# Substitutions in a nanobody against Immunity protein 22

The target was Immunity protein 22 from *Gimesia*.

Target sequence: MRFETDGKISLWLFQETADEDLDDDILKTQFGITTYDEDMLEVGGSDEWKMTPLRKVFEPMSYSASWVEDALASAKELGIKKCRRAFLILNFAYDPQKVQNPLPADPVFLGVFDYADDD

Starting nanobody, numbered sequentially along the chain: QVQLVESGGGVVQPGRSLRLSCAASGFYAGGLSMGWYRQAPGKQRELVASIRNLRGRTNYADSVKGRFTISRDNSKNTMYLQMNSLKPEDTAVYYCAKVLPGSSGTPAFYWGQGTQVTVSS

Predicted structure:
Amino acid sequence: MRFETDGKISLWLFQETADEDLDDDILKTQFGITTYDEDMLEVGGSDEWKMTPLRKVFEPMSYSASWVEDALASAKELGIKKCRRAFLILNFAYDPQKVQNPLPADPVFLGVFDYADDD
Amino acid sequence: QVQLVESGGGVVQPGRSLRLSCAASGFYAGGLSMGWYRQAPGKQRELVASIRNLRGRTNYADSVKGRFTISRDNSKNTMYLQMNSLKPEDTAVYYCAKVLPGSSGTPAFYWGQGTQVTVSS
């Protein structure tokens, strides 16, 4: 499968995107990801789509102790402090340079990060 | 700490209903795929129903389609299995599970303690 990469996560942040009308295929329709295993997808954030500080969104997510500081550092470089939702794909290294479509300004592809299993 | 606690099992007659609950703590259950599994005596544990993190899409084993309904209340961080029209062959210990891949690609299962369902005449 394209972009499948053990030990990596790919992370997207939703900041301004309107809420309940999101297509569950947004990764396919806007990011050129033709296939991915939906069982590897995790969604972080509140049920109300409330703007929430990134650390608070990330910390309950799977394996977060191993990647949160790297993700926060990348978000700081982009000036991003809060999000409504975070999408995470486990074992996936998205590369926007390998897709034809221009990427949307929101959701933001934050990056690819190493992760480690919980102790 | 990740914890999954099942409840709602019991002994019922064929044709009756039960509702199982899985209370999750230590993670947001609505943000990832979860499932109900069952294990009958002498058999392997099998998937019964699953619910995905995106819009709550569901999947069911053929043997339970139309009779069982998986659902989720995200405000309570709780997953449910409504079991209607129960049959003796539904007798098993029922487990809720969170399934994650490991960094090597090998699945890791986080199980609850299980709840017994016995369907007998």

All structures and binding effects described here were computed, and none was measured.

## Gly31→Tyr

Gly31, in the binder's CDR1, formed a backbone-to-backbone hydrogen bond with target Val43. When tyrosine took its place, predicted binding went down. The variant could not be placed reliably on the target, so its contacts were unknown. A side chain may have been hard to accommodate where the two backbones met.

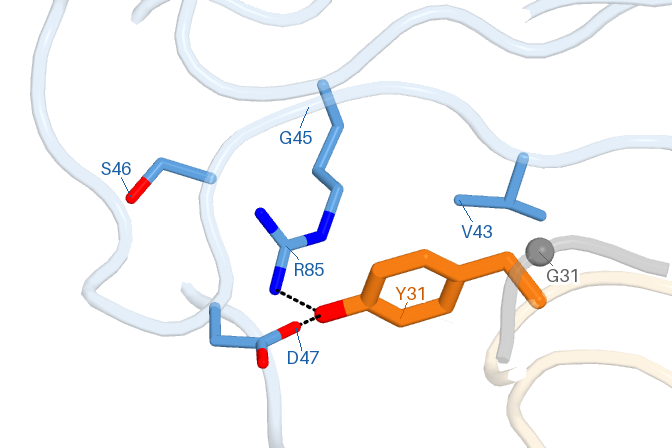
Gly31→Tyr, with the old residue in gray, the new one in orange and target residues, including Val43, Asp47 and Arg85, in blue. Dashes in these pictures mark polar contacts in a single prediction; some don't hold up in repeat predictions, and the text doesn't count them.

## Gly31→Val

The same glycine, paired with target Val43, was replaced by the smaller, branched valine. Incorporating it was predicted to reduce affinity relative to the starting design. Again no dependable binding geometry emerged, suggesting that the difficulty went beyond the bulk of an aromatic ring.

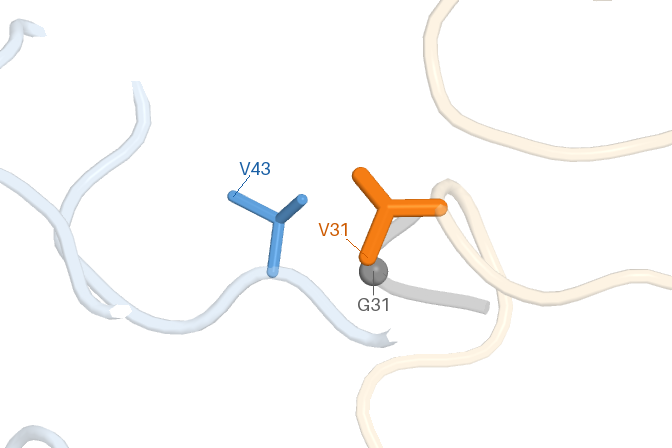
Gly31→Val beside target Val43.

## Leu32→Arg

The next CDR1 residue, Leu32, rested against target Glu42. Benchmarked against the running best, still the starting design, the arginine variant ranked about equally for predicted binding and was not kept.

Arg32 stayed against target Glu42, formed a salt bridge with it and hydrogen-bonded to the backbone of target Asp39. However, binder Arg55 and Gly102 lost hydrogen bonds to target Leu22 and Tyr115, respectively. These losses, or the cost of stripping water from charged groups, may have offset the gains.

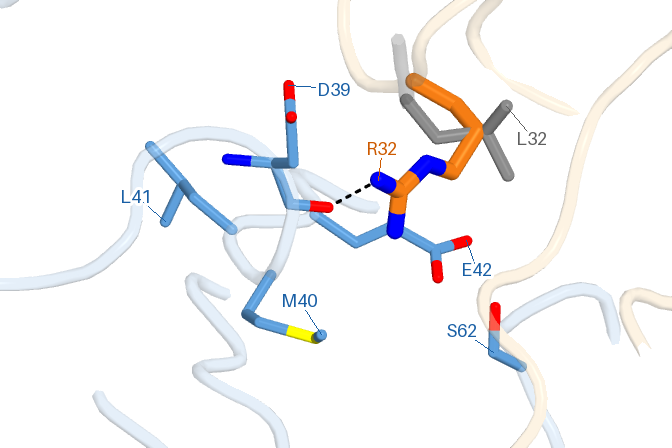
Leu32→Arg with target Asp39, Glu42 and Ser62.

## Asn53→Ile

In CDR2, Asn53 hydrogen-bonded to the backbone of target Leu41 and lay against target Val43. With isoleucine here, computed affinity showed a decline from the running best. The arrangement of the complex was uncertain, but an isoleucine side chain cannot form hydrogen bonds, so losing the link to the target strand was a plausible cause.

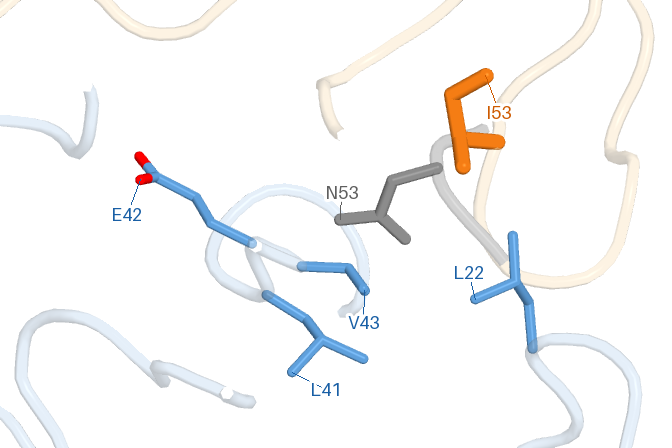
Asn53→Ile near target Leu22, Leu41, Glu42 and Val43.

## Asn53→Ser

Serine was next substituted for Asn53, which touched target Leu41 and Val43. The resulting binder was a stronger predicted hit than the starting design and became the running best.

Ser53 preserved the hydrogen bond to the target Leu41 backbone while giving up the Val43 contact, and binder Leu54 gained contact with target Asp25. A small hydroxyl-bearing side chain probably satisfied the strand with less crowding.

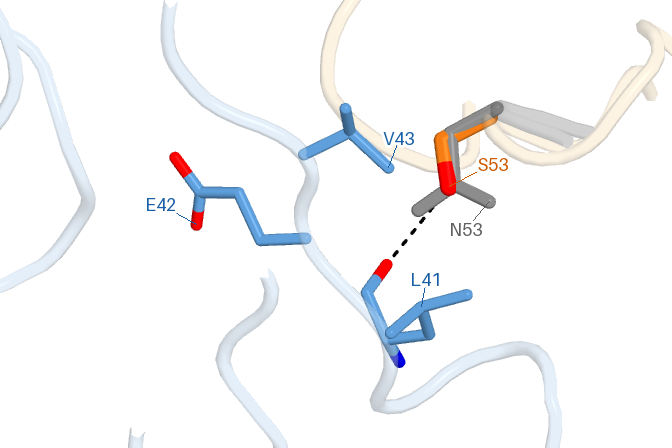
Asn53→Ser alongside target Leu41, Glu42 and Val43.

## Ser103→Lys

Ser103, in CDR3, made hydrogen bonds with target Gly7, Tyr115 and Asp117 and also leaned on Tyr115. When it was changed to lysine, predicted binding stayed roughly flat, and serine was retained.

Lys103 lay along target Asp6, Gly7, Tyr115 and Asp117, and its backbone still bonded to the latter two. Elsewhere, binder Arg55 gained a salt bridge with target Asp24, while binder Tyr28 lost its hydrogen bond to target Asp47. Backbone interactions, available to either residue, may have made position 103 tolerant.

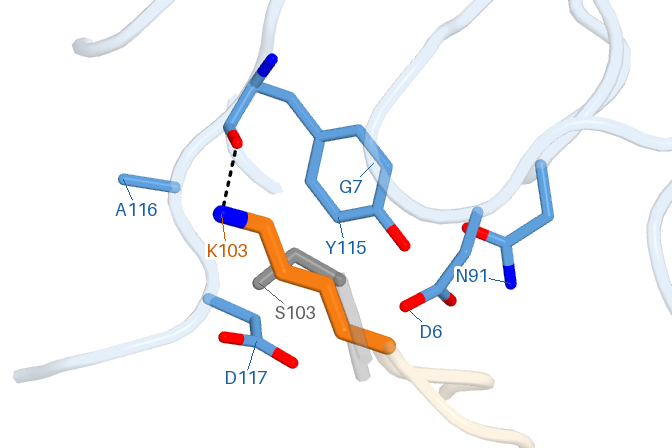
Ser103→Lys among target Asp6, Gly7, Tyr115 and Asp117.

## Leu32→Phe

Phenylalanine replaced Leu32, whose only steady partner was target Glu42. Incorporating it was predicted to boost affinity greatly, and it joined Ser53 in the running best.

Phe32 contacted target Glu42 and Val43 in the strand and Pro60 and Met61 in a nearby loop. Other binder residues engaged that loop too: Phe27 met Pro60, Lys98 hydrogen-bonded to the Pro60 backbone, and the Leu100 backbone bonded to target Tyr63. The broad ring appeared to span strand and loop in a way that neither leucine nor arginine had, outweighing the contacts lost elsewhere.

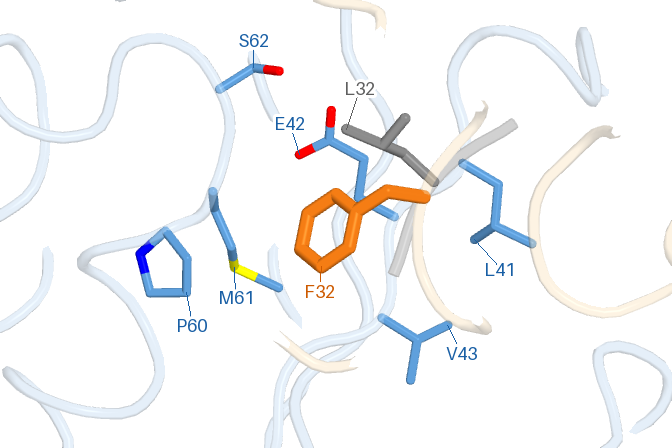
Leu32→Phe with target Glu42, Val43, Pro60 and Met61.

## Gly31→Arg

In the design now carrying Phe32, arginine replaced Gly31, which was still paired with the backbone of target Val43. Against this running best, the variant ranked far lower for predicted binding, and no trustworthy complex was obtained. Although the target was rich in acidic residues, a positive charge apparently could not make up for losing glycine.

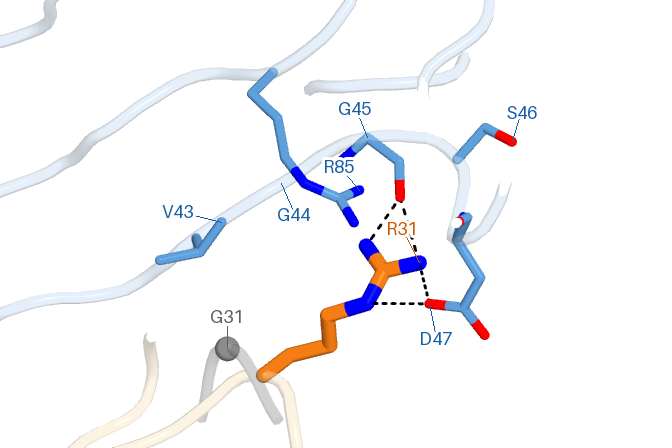
Gly31→Arg near target Val43, Asp47 and Arg85.

## Gly31→Phe

Phenylalanine was also tried in place of Gly31, opposite target Val43. Computed affinity showed a large decline from the running best.

Phe31 kept the backbone hydrogen bond and touched target Val43, Gly44, Ser46, Asp47 and Arg85. Yet binder Phe27 lost target Pro60, and binder Phe32 lost target Val43. Making room for the ring may have strained CDR1 and displaced its neighbors, a cost that added contacts need not repay.

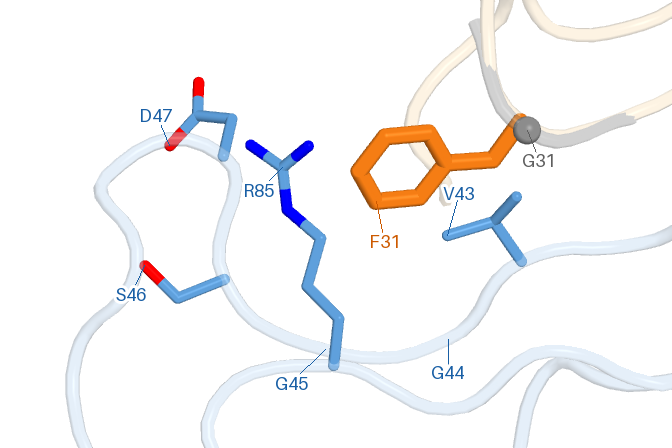
Gly31→Phe with target Val43, Gly44, Ser46, Asp47 and Arg85.

## Gly31→Ser

Serine added only a short side chain where Gly31 met the backbone of target Val43. This binder was a far weaker predicted hit than the running best, and its position on the target was unresolved. Since small, large, polar and nonpolar replacements all fared poorly, the site probably depended on the close approach or backbone angles that glycine permits.

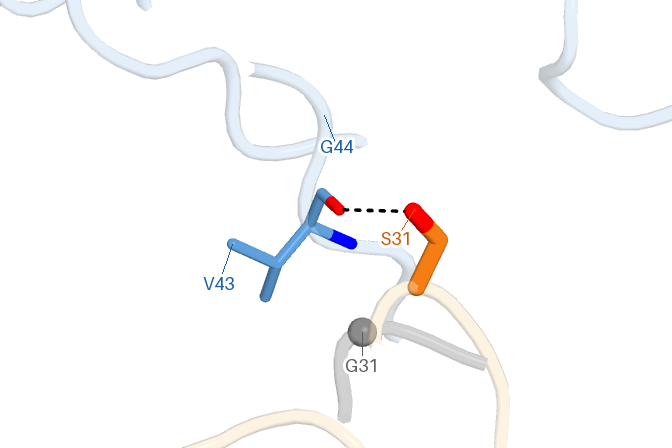
Gly31→Ser beside target Val43 and Gly44.

## Phe27→Val

Phe27, in CDR1, rested on target Pro60. When it was changed to valine, predicted binding fell sharply.

Val27 still touched that proline, but the binder shifted, and its Phe32 lost target Val43, Pro60 and Met61. New hydrogen bonds from CDR3 did not compensate. The ring at position 27 may therefore have helped hold CDR1 in place, beyond making its own contact.

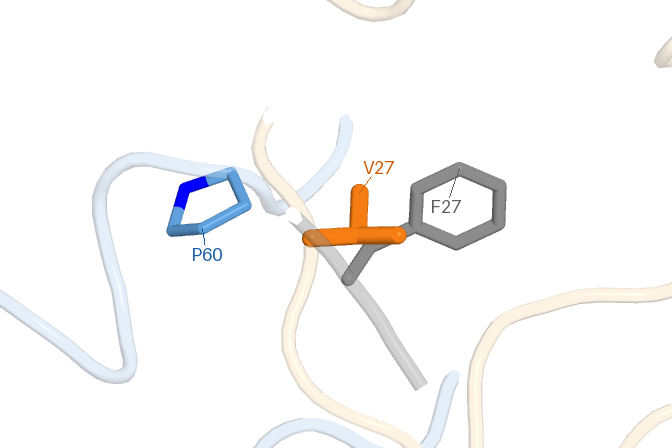
Phe27→Val next to target Pro60.

## Pro107→Arg

Pro107, in CDR3, had no persistent contact with the target. The binder with arginine here was a stronger predicted hit and became the running best.

Arg107 formed salt bridges with target Asp117 and Asp119, and complementing this acidic loop was a likely source of the gain. Binder Lys98 also acquired a salt bridge with target Glu42, and binder Tyr28 a backbone pairing with target Gly45. In exchange, the backbones of binder Leu100 and Pro101 lost hydrogen bonds to target Tyr63.

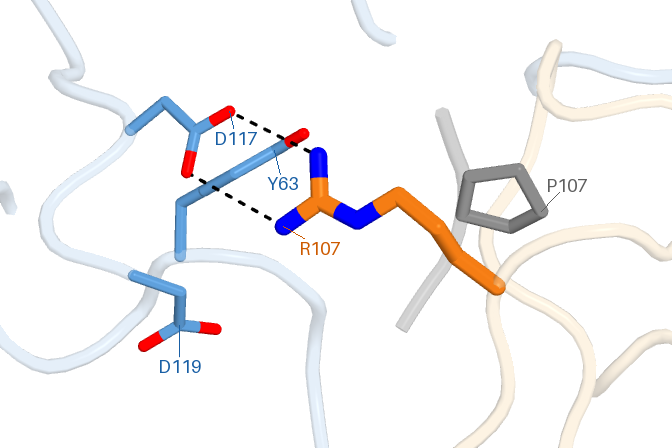
Pro107→Arg with target Tyr63, Asp117 and Asp119, the old binder laid onto the new pose.

## Lys98→Arg

Lys98, in CDR3, formed a salt bridge with target Glu42 and hydrogen bonds with target Ser62 and the Pro60 backbone. Compared with the running best, the arginine variant ranked lower for predicted binding.

Arg98 kept the hydrogen bonds but not the salt bridge, and binder Arg107 lost its bridge to target Asp119. Because the charge was unchanged, the result pointed to shape: lysine's compact amino group seemed to fit better than arginine's wide guanidinium.

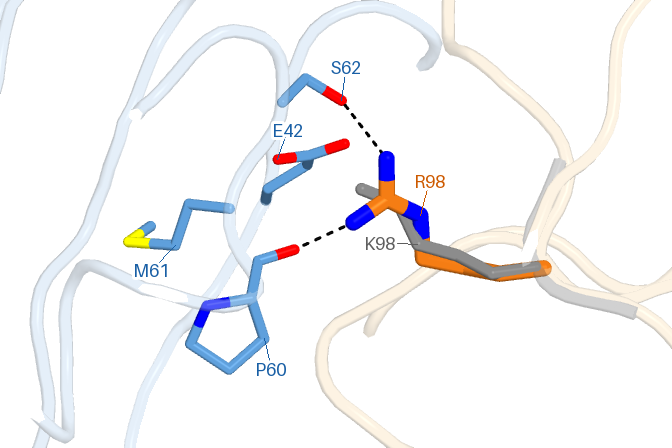
Lys98→Arg among target Glu42, Pro60, Met61 and Ser62.

## Phe27→His

Histidine replaced Phe27 at its contact with target Pro60. Computed affinity showed no clear departure from the running best, so phenylalanine stayed.

His27 touched target Gly44, Gly45, Val57 and Pro60 and hydrogen-bonded to the Gly45 backbone. Binder Phe32 lost target Val43, Gly44 and Met61 but, unlike in the valine variant, kept Pro60. Another flat ring thus seemed acceptable, its new interactions perhaps balancing those lost.

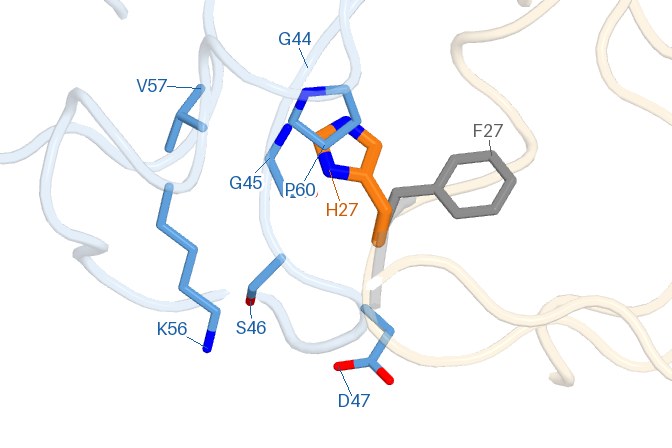
Phe27→His with target Gly44, Gly45, Val57 and Pro60.

## Ser33→Ala + Arg55→Asp + Phe109→Asp

This variant altered all three CDRs. Arg55 formed salt bridges with target Asp25 and Glu38 and a hydrogen bond with target Tyr36. Neither Ser33 nor Phe109 had a steady target partner, although Ser33 had bonded to target Asp39 in the starting design. The triple variant was a stronger predicted hit than the running best, and all three substitutions were carried forward.

Ala33 made no lasting contact, Asp109 only grazed target Pro60 and Ser62, and Asp55 sat near the like charge of target Glu38. Binder Leu100 regained target Ser62, and the binder Pro101 backbone its bond to target Tyr63. With salt bridges traded for apparent repulsion, the contacts did not readily explain the gain, and no single substitution could be credited.

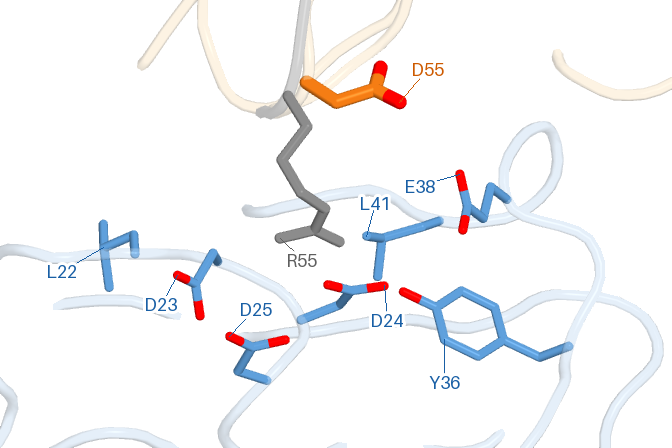
Arg55→Asp near target Asp25, Tyr36 and Glu38.

## Phe27→Arg

Phe27 still lay against target Pro60 in the new running best. When arginine was placed there, predicted binding dropped steeply, and no reliable bound arrangement was found. Taken with the valine and histidine variants, this suggested a need for an aromatic ring that a long, flexible, charged side chain could not meet.

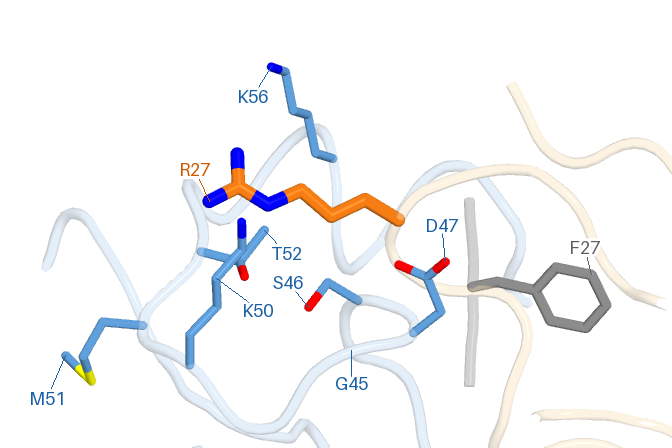
Phe27→Arg laid onto the earlier design's pose, near target Gly45, Asp47, Lys50 and Lys56.

## Phe32→Pro

Binder Phe32 covered target Glu42, Val43, Gly44, Pro60 and Met61. Incorporating proline was predicted to reduce affinity.

Pro32 reached only target Glu42, and binder Tyr28 and Leu54 both lost target Val43. Like leucine and arginine, proline made no contact with the target's Pro60 loop, supporting the inference that phenylalanine's advantage lay in bridging strand and loop.

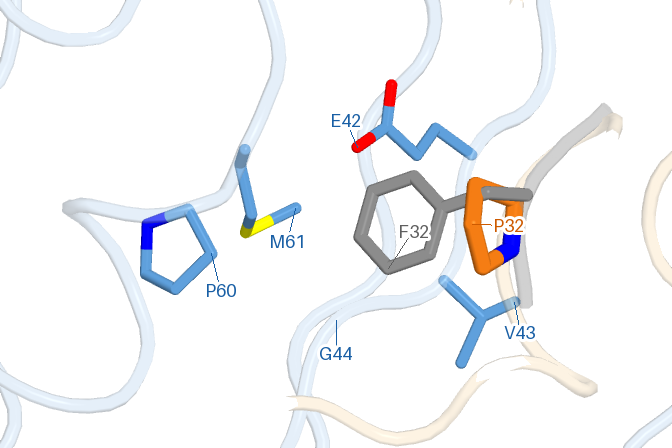
Phe32→Pro with target Glu42, Val43, Gly44, Pro60 and Met61.

## Ala33→Ser

Binder Ala33, which had no steady target contact, was returned to serine. Benchmarked against the running best, the variant ranked about equally for predicted binding, and alanine was retained.

Ser33 found no partner either, and the binder Pro101 backbone lost its bond to target Tyr63. The triple variant's gain therefore probably came from Arg55→Asp, Phe109→Asp or both.

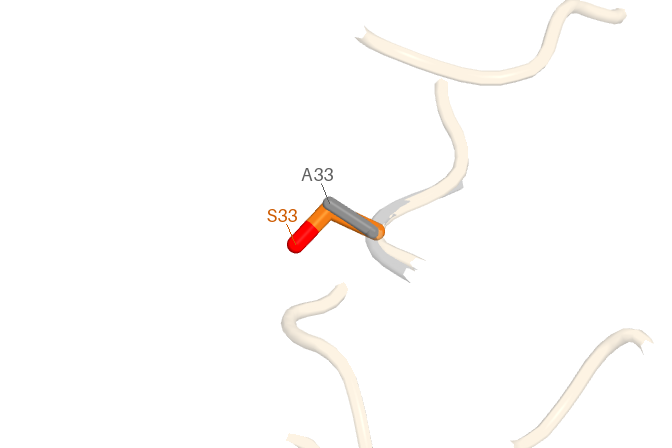
Ala33→Ser, with no target residue close enough to be drawn.

## The overall best design

The best design carried Leu32→Phe + Ser33→Ala + Asn53→Ser + Arg55→Asp + Pro107→Arg + Phe109→Asp. It ranked far above the starting design for predicted binding, and its interface was modelled with confidence.

Final sequence: QVQLVESGGGVVQPGRSLRLSCAASGFYAGGFAMGWYRQAPGKQRELVASIRSLDGRTNYADSVKGRFTISRDNSKNTMYLQMNSLKPEDTAVYYCAKVLPGSSGTRADYWGQGTQVTVSS

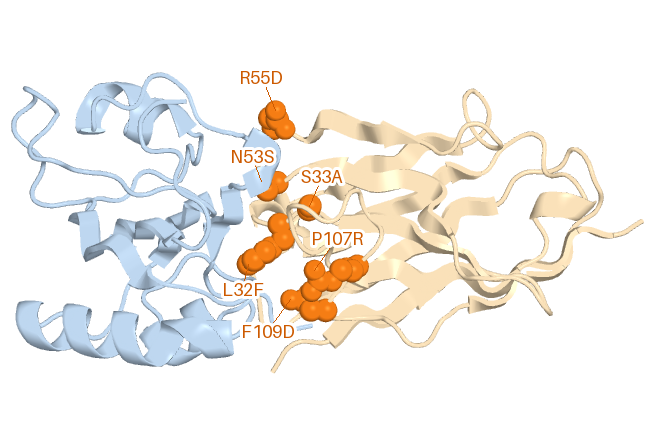
The whole final complex, with the target in pale blue, the binder in pale orange and side chains that differ from the start as orange spheres.

## What the predictions favored

The predictions favored a binder that held both the target's Leu41–Gly44 strand and its Pro60–Tyr63 loop. In CDR1, this meant glycine at position 31 to pair with the strand, phenylalanine at 32 to bridge strand and loop, and phenylalanine or histidine at 27 against target Pro60. In CDR2, a small hydrogen-bonding side chain was preferred at 53.

Positive charge was favored at particular sites: lysine at binder position 98, facing target Glu42, and arginine at 107, facing target Asp117. It brought no clear benefit at 32 or 103, and the best design did without it at 55. Position 33 accepted alanine or serine. Binder Arg52 paired with target Glu38 and Asp39, while binder Tyr28, Leu54, Leu100 and Pro101 supplied further packing, but these positions were never varied and their preferences remained untested.

The predictions argued against adding a side chain at binder position 31, removing the aromatic ring at 27 or 32, placing a branched nonpolar residue at 53, or exchanging lysine for arginine at 98.